Fitting a nanobody around a tryptophan on a Fulvivirga enzyme

A tryptophan sits in a loop of the 3-keto-5-aminohexanoate cleavage protein from Fulvivirga, offering a broad, flat ring for a binder to lean against. This enzyme was the target for a 126-residue nanobody, edited by a script. The structures and changes in binding described here all came from computation, and none was measured.

Target: MALHIQAALNGSRSKSDHTNVPVTIQELTQDAAEVVKAGAGSIHLHPRDTLGKETLHPEIVAETLLKLRTKVKVPIGISTGEWIEGPKTPDMIRNWTVLPDFASVNIHEENAVEIISLLRNKGIGVEAGVWTLESAHKLIKMGITDSLRVLIEPMESRVVEAIDNARSIWAELKKNKISTPLLLHGQNETTWKVLTFARAMGLSSRMGFEDTLWLPGGKQAGSNRELVEAALDQVAFLGGDPKF

Starting nanobody: QVQLVESGGGLVQAGDSLRLSCAASGRTSRIYTMAWFRQAPGKEREFVAAILWEPGITYYADSVRGRFTISKDNAKNTVNLRMNSLKSEDTAIYYCAAGGRYLPNFVENPNRYDYWGQGTQVTVSS

Structure prediction before any mutation:
């Protein structure tokens, strides 16, 4: 799998966080087109209903994916975070008819094994979300070797702590011979330093309004495209291939 | 649907320790983040500490880092705040808060918390 920058368009953010956070299917489609033009290699998003609430409802997932695919050709993935549909999540996934190319699963969640099994049975690529060393141990114990990617996602608010956690997770995966492609990203205050660390480690990374509203210099970003452009410029500045 | 009850506040001397507890009841299966906020007289409510219910990651305001510890007890659905080396500046009403969404990006934002306790007074005298 080629190294790349994934665009994380919205996460759980709303218009109250930033007026240009994409919420509607039209807004998500436009932002997807712009970040791909900027050089994003894949898309991560959280589908929303007409009230802007996160959802995994099959009809909304289908409409969102069909609309995005009119404008972009890169892989498109969505989150299965437990807070979105709670105990209804497995049934929502069972009823999907238009499928994402991949979906992220937070390994620490109690239903992670069930959700991974459902996604694999539908031919959906699994991004295994690992926030902690304990989650890395859980992933290794599951014995799953055919995930699309492992996401190293340190959630610490301080850069040193986030990088220490990311390093520990990375080392545990390598010690246990996990050959699955890795993607490393931070959020908020850690976003840009973790991107630099991911590049130094030869890992894919992620950028977008899900993770930060701010450009590296502290100016508020106007769009997901600006964030992706800044991420790609920062990677190229470190001597990497612009395509990563 | 979720009720939060704080306990453990009181009057202490500077340098002392104090432990606050917050018990959650009701529909607690939808709680993903719990936090402590505080409000001193004449000031705005400020973030103190938060914990993600799973996987237990903690966050602290800079003013309390190293002195305060947030922890949880899954069996009792409680969150605790152990406050060491208390200063007069720590005098405030302490509020427990709980959020129905996992949002580590927003732990410091009081508007992201759906449920609030009534508060417990902590007074630190010199």
């Amino acid at each position: 799998m080629a190294l790349h920058i994934q665009a994380a368009l919205n996460g759980s953010r709303s218009k109250s966080d930033h007026t240009n956070v994409p919420v509607t299917i039209q807004e998500l489609t436009q932002d997807a087109a712009e970040v791909v033009k900027a050089g994003a290699g894949s898309i991560h998003l959280h589908p929303r209903d007409t009230l802007g609430k996160e959802t995994l409802h099959p009809e909304i997932v289908a409409e969102t994916l069909l609309k995005l695919r009119t404008k972009v050709k890169v892989p498109i993935g969505i989150s299965t975070g437990e807070w979105i549909e709670g105990p209804k999540t497995p049934d929502m996934i069972r009823n999907w008819t238009v499928l994402p190319d991949f979906a992220s699963v937070n390994i620490h969640e109690e239903n992670a094994v069930e959700i991974i099994s459902l996604l694999r049975n539908k031919g959906i690529g699994v991004e295994a979300g690992v926030w902690t060393l304990e989650s890395a141990h859980k992933l290794i114990k599951m014995g799953i070797t055919d995930s699309l990617r492992v996401l190293i996602e340190p959630m610490e608010s301080r850069v040193v702590e986030a990088i220490d956690n990311a390093r520990s997770i990375w080392a545990e995966l390598k010690k246990n011979k996990i050959s699955t492609p890795l993607l490393l990203h931070g959020q908020n205050e850690t976003t840009w330093k973790v991107l630099t660390f991911a590049r130094a480690m030869g890992l894919s990374s992620r950028m977008g309004f899900e993770d930060t509203l701010w450009l590296p210099g502290g100016k508020q970003a106007g769009s997901n495209r600006e964030l992706v452009e800044a991420a790609l410029d920062q990677v190229a500045f470190l001597g990497g291939d612009p395509k990563f | 649907q979720v009720q939060l009850v704080e306990s453990g506040g009181g009057l202490v001397q500077a340098g002392d320790s104090l432990r606050l507890s917050c018990a959650a009841s009701g529909r607690t299966s939808r709680i993903y983040t719990m936090a402590w906020f505080r409000q001193a007289p004449g000031k705005e409510r400020e973030f103190v500490a938060a914990i993600l219910w799973e996987p237990g990651i903690t966050y602290y305001a800079d003013s309390v880092r190293g002195r305060f510890t947030i922890s949880k007890d899954n069996a009792k659905n409680t969150v605790n705040l152990r406050m060491n080396s208390l200063k007069s500046e720590d005098t405030a009403i302490y509020y427990c808060a709980a959020g129905g969404r996992y949002l580590p990006n927003f732990v410091e934002n009081p508007n992201r918390y759906d449920y609030w306790g009534q508060g417990t007074q902590v007074t630190v005298s010199s």

Numbering is sequential along each chain, with no antibody scheme. In the starting model, the nanobody's CDR2 and CDR3 loops met at that tryptophan, the target's Trp131. Each mutant was built from the running best, initially the starting design, and compared with it.

The first mutant paired Y59L with N105T. The nanobody's Tyr59, in CDR2, hydrogen-bonded to the backbone of the target's Met155 and touched Ser157. Asn105, in CDR3, lay against the target's Gln187 and hydrogen-bonded to Asn188 and the Glu210 backbone. Predicted affinity decreased sharply, and the model could not place the mutant reliably. Leucine has no hydroxyl and threonine is shorter than asparagine, so either may have broken a hydrogen bond.

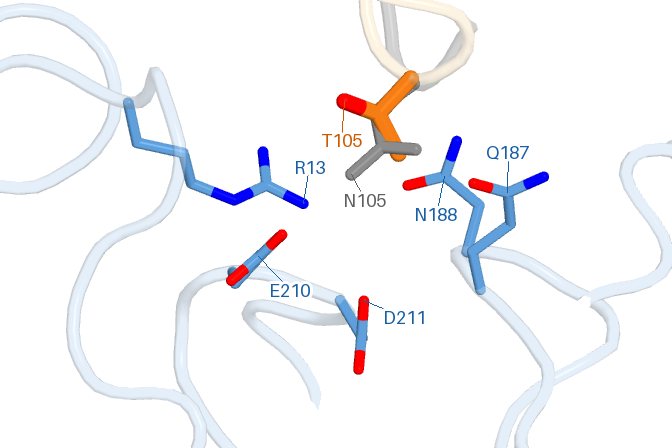
N105T near the target's Gln187, Asn188 and Glu210, with the old side chain gray, the new one orange and target residues blue. Here and below, any dashes link polar atoms that lie close in one sampled model; the text counts only contacts that most of the models share.

Next came I57V and L103H. In CDR2, Ile57 touched the target's Trp131, Thr132 and Met155, while Leu103 in CDR3 touched its Ser12. A large decrease in predicted affinity followed, with no dependable pose. Trimming the isoleucine may have left a gap, or polar histidine may have suited leucine's spot poorly.

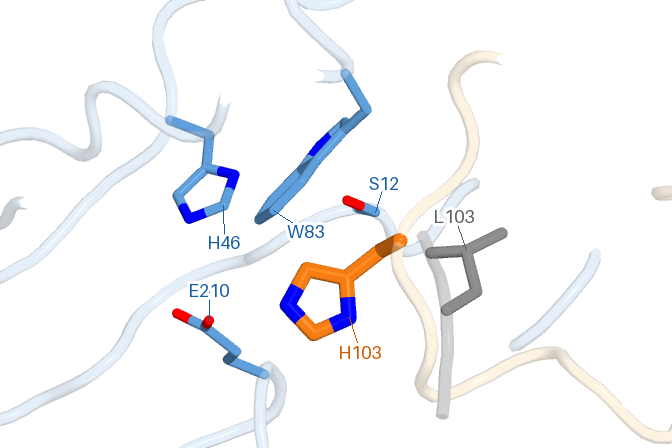
L103H with the target's Ser12, His46, Trp83 and Glu210.

Y32A and Y102L replaced tyrosines in CDR1 and CDR3. Both rested on the target's Trp83, and Tyr102 also reached Trp131. Predicted affinity fell steeply, and the binding mode became uncertain. Losing both rings probably removed much of the surface covering these tryptophans.

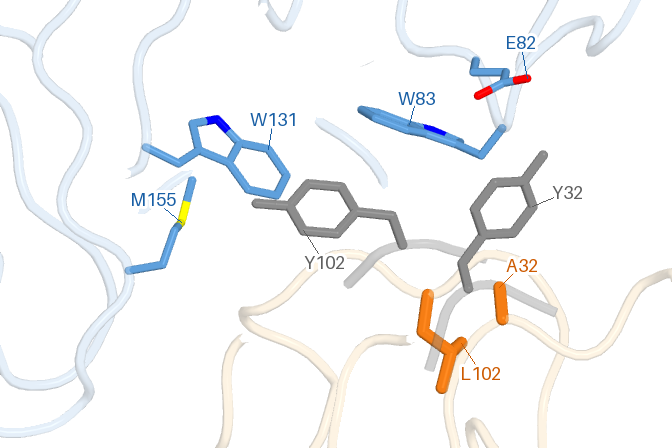
Y102L and Y32A near the target's Trp83 and Trp131.

L52P and P55A both altered CDR2, where Leu52 touched the target's Trp131 and Pro55 nestled against its His108, Trp131 and Thr132. The mutant had far lower predicted affinity and no trustworthy pose. Proline restricts the backbone, so adding one and removing another may have reshaped the loop.

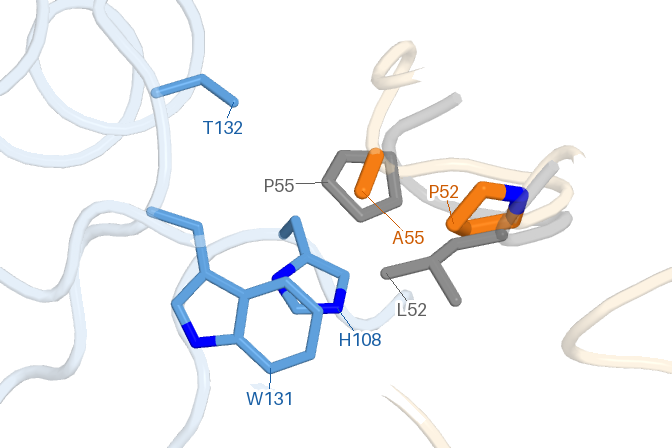
P55A and L52P beside the target's His108, Trp131 and Thr132.

Y32H came with R101L in CDR3. Tyr32 leaned on the target's Trp83, which Arg101 only grazed. Predicted affinity was essentially unchanged, and the running best stayed. His32 hydrogen-bonded to the target's Glu82 while Leu101 settled against Trp83, so the new contacts may have offset the lost one.

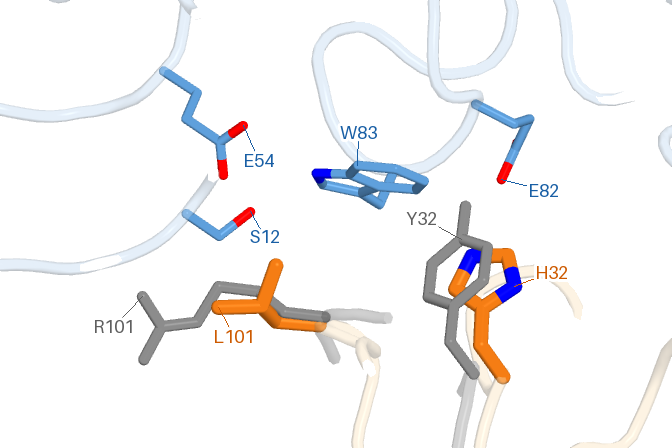
Y32H and R101L near the target's Glu82 and Trp83.

Another mutant combined Y32D, at the same Trp83 contact, with F106Y in CDR3, where Phe106 lay against the target's Arg13. Predicted affinity decreased. Tyr106 kept that contact and hydrogen-bonded to the target's Asp17, but Asp32 hardly reached Trp83. A small acid was plausibly a poor cover for a tryptophan.

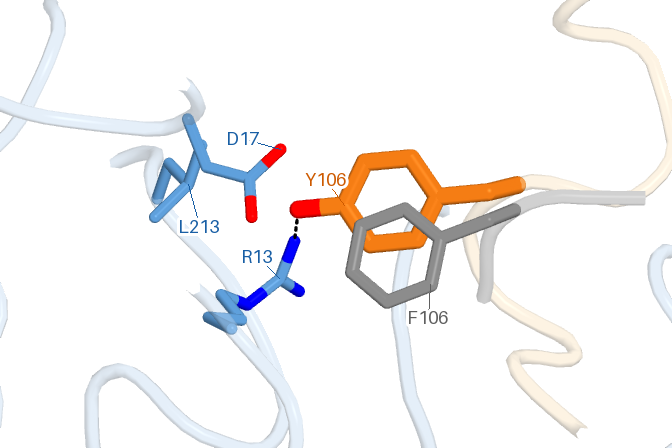
F106Y with the target's Arg13, Asp17 and Leu213.

P55R and L103R put arginines where Pro55 met the target's His108, Trp131 and Thr132 and where Leu103 met its Ser12. Predicted affinity dropped heavily, leaving no credible pose. Long, charged side chains may have been hard to fit where nonpolar ones had been.

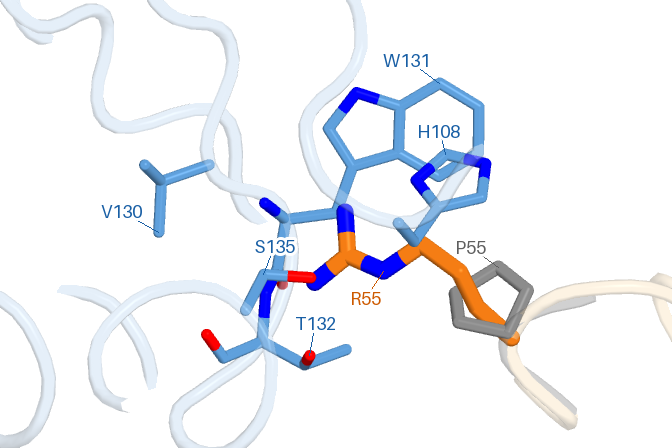
P55R laid onto the earlier design's pose, near the target's His108, Trp131 and Thr132.

Y59S and N105D revisited the residues that hydrogen-bonded to the backbones of the target's Met155 and Glu210. The decrease in predicted affinity was large, and the placement unreliable. Serine probably lacked tyrosine's reach, while aspartate lacks asparagine's hydrogen-bond donor and would bring negative charge near Glu210.

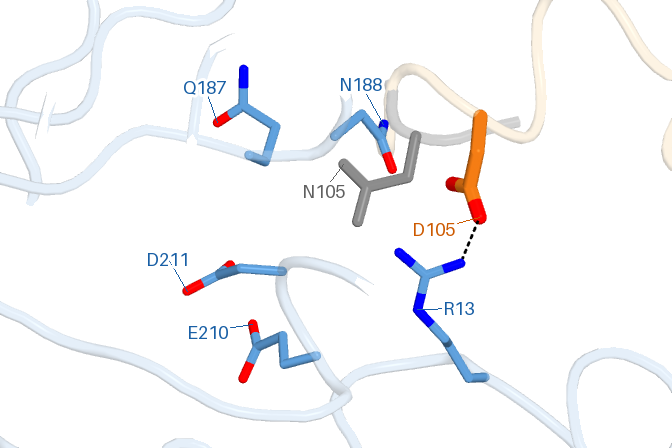
N105D among the target's Gln187, Asn188, Glu210 and Asp211.

Y59N was then tried with F106Y, changing the tyrosine at the target's Met155 and the phenylalanine at its Arg13. Predicted affinity decreased greatly, without a convincing pose. F106Y had held a pose earlier, which cast suspicion on shortening Tyr59 without proving it responsible.

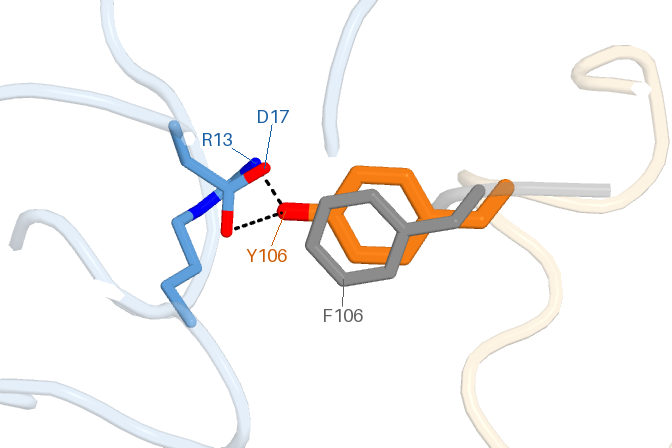
F106Y beside the target's Arg13 and Asp17.

R101Y and Y102W changed neighbors in CDR3: Arg101 brushed the target's Trp83, and Tyr102 touched both Trp83 and Trp131. The result was a steep decrease in predicted affinity and an unresolved binding mode. Bulky rings side by side may have crowded the space.

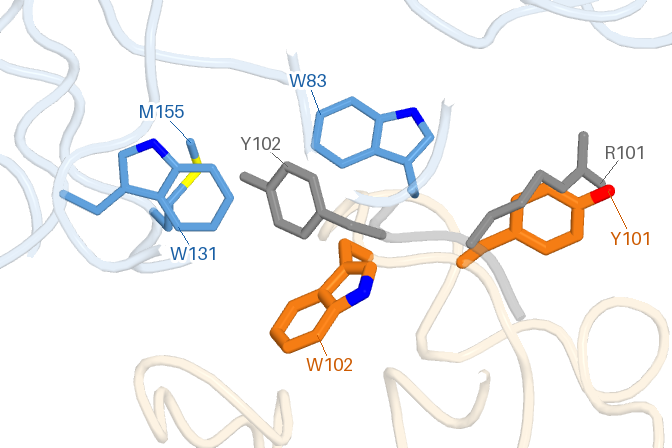
Y102W and R101Y with the target's Trp83, Trp131 and Met155.

P104V and F106E followed, also in CDR3. Pro104 touched the target's Met155, and Phe106 its Arg13. Predicted affinity increased greatly, and this mutant became the running best. Val104 reached both Met155 and Gln187, while Glu106 formed a salt bridge with Arg13 despite sitting near the target's acidic Asp17. The nanobody's Arg101 also gained contact with Ser12, and its Tyr102 a hydrogen bond to His108. Removing the proline may have let the loop settle, though charge pairing could also have contributed.

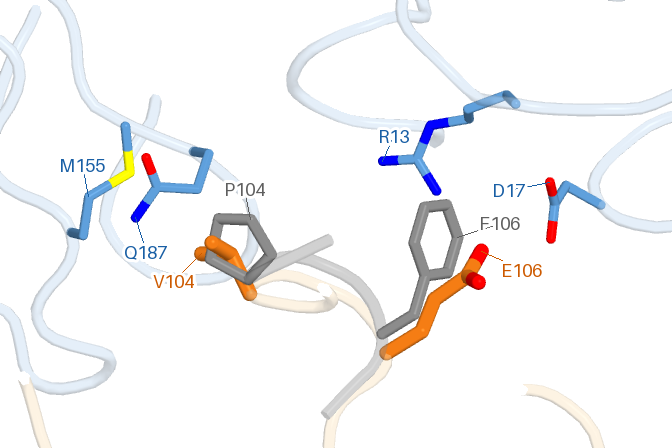
F106E and P104V with the target's Arg13, Asp17, Met155 and Gln187.

On that background came R101Q and Y102W. Arg101 now touched the target's Ser12 and Trp83, and Tyr102 contacted both tryptophans and hydrogen-bonded to His108. Predicted affinity went down. Gln101 made no lasting contact, and Trp102 kept the tryptophans but lost the hydrogen bond. The nanobody's Val104 and Asn105 also slipped off Gln187 and Asn188, respectively, with Asn105 now touching Arg13, suggesting that the loop had shifted.

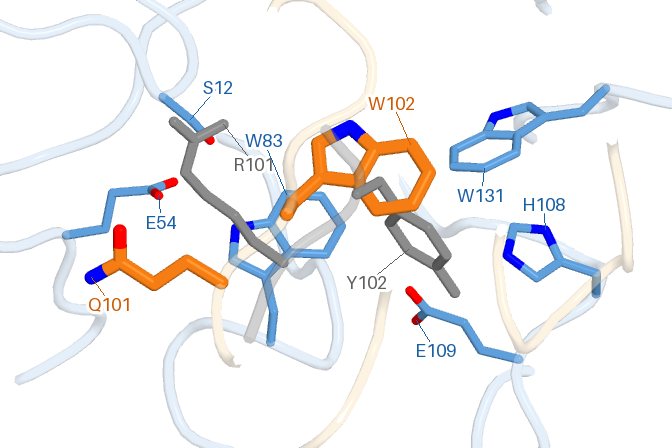
Y102W and R101Q near the target's Ser12, Trp83, His108 and Trp131.

Further along CDR3, N109R was paired with R112K. The nanobody's Asn109 had no consistent partner, while Arg112 hydrogen-bonded to the target's Ser16 and formed a salt bridge with Asp17. Predicted affinity increased, and both edits were carried forward. Arg109 and Lys112 each paired with Asp17, and the added positive charge probably outweighed the lost bond to Ser16.

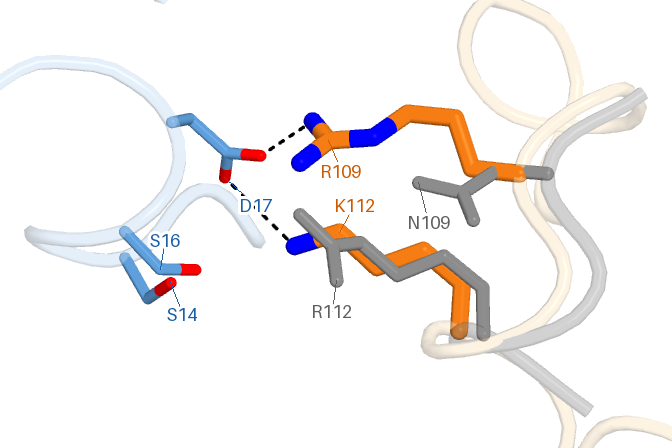
R112K and N109R near the target's Ser14, Ser16 and Asp17.

I57Y and R101A changed the isoleucine now touching the target's Thr132 and Met155 and the arginine touching its Ser12 and Trp83. Predicted affinity decreased sharply, and no pose could be trusted. Tyrosine may have been too large for its spot, and alanine too short to keep arginine's contacts.

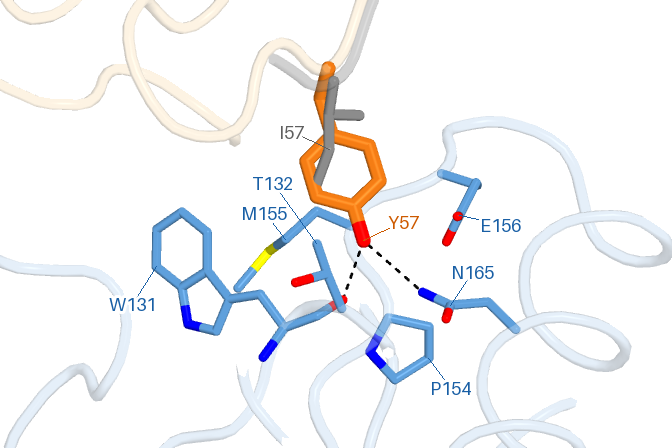
I57Y near the target's Trp131, Thr132 and Met155.

I57W, at the same Thr132 and Met155 contact, came with R109Y, which replaced an arginine paired with the target's Asp17. Predicted affinity was far lower, and the pose again uncertain. Tyrosine could not form the salt bridge, and tryptophan may have overfilled a space suited to isoleucine.

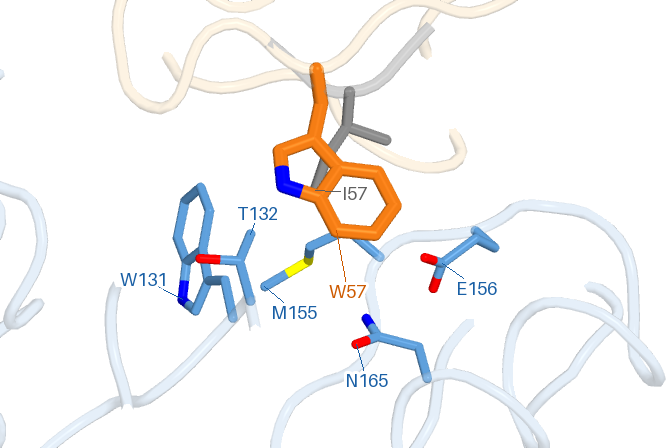
I57W near the target's Trp131, Thr132 and Met155.

E106D and V107I were small changes in CDR3. Glu106 paired with the target's Arg13 and lay near Asp17, while Val107 had no regular target contact. Predicted affinity increased, making this the running best. Asp106 lost the salt bridge yet stayed near Asp17, and Ile107 found no partner, so their own contacts did not explain the gain. Indirect effects may have helped: the nanobody's Arg65, Tyr102 and Asn105 gained a salt bridge to the target's Glu161, a hydrogen bond to Glu109 and contact with Gln187, respectively.

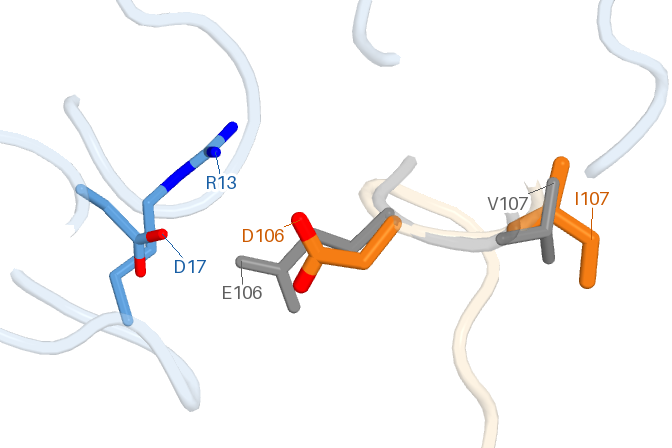
E106D and V107I with the target's Arg13 and Asp17.

That mutant was the best overall, with a confidently modelled interface and far higher predicted affinity than the start. It carried P104V, F106D, V107I, N109R and R112K, all in CDR3.

Final nanobody: QVQLVESGGGLVQAGDSLRLSCAASGRTSRIYTMAWFRQAPGKEREFVAAILWEPGITYYADSVRGRFTISKDNAKNTVNLRMNSLKSEDTAIYYCAAGGRYLVNDIERPNKYDYWGQGTQVTVSS

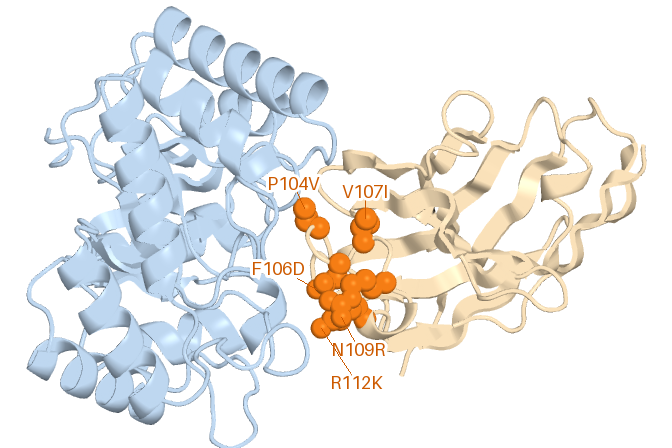
The final complex, with the target pale blue, the nanobody pale orange and side chains that differ from the start as orange spheres.

For this target, the predictions favor covering its Trp83, Trp131 and Met155 with closely fitting side chains: the nanobody's Tyr32, Leu52, Pro55, Ile57 and Val104, with Arg101 alongside. They favor keeping Tyr59 and Asn105 for hydrogen bonds to the target's backbone, and Tyr102 for both its ring and its hydroxyl. They also favor positive charges at nanobody positions 109 and 112 facing the target's Asp17, and an acid at 106, though its salt bridge appeared dispensable. The framework's Asp62 and Arg65 paired with the target's Arg158 and Glu161 but were never varied.

Because edits always came in pairs, no single one was isolated. With that caution, the predictions argue against shrinking the nanobody's Tyr59, resizing Ile57, putting a small side chain at 32, or replacing Pro55, Tyr102, Leu103 or Asn105.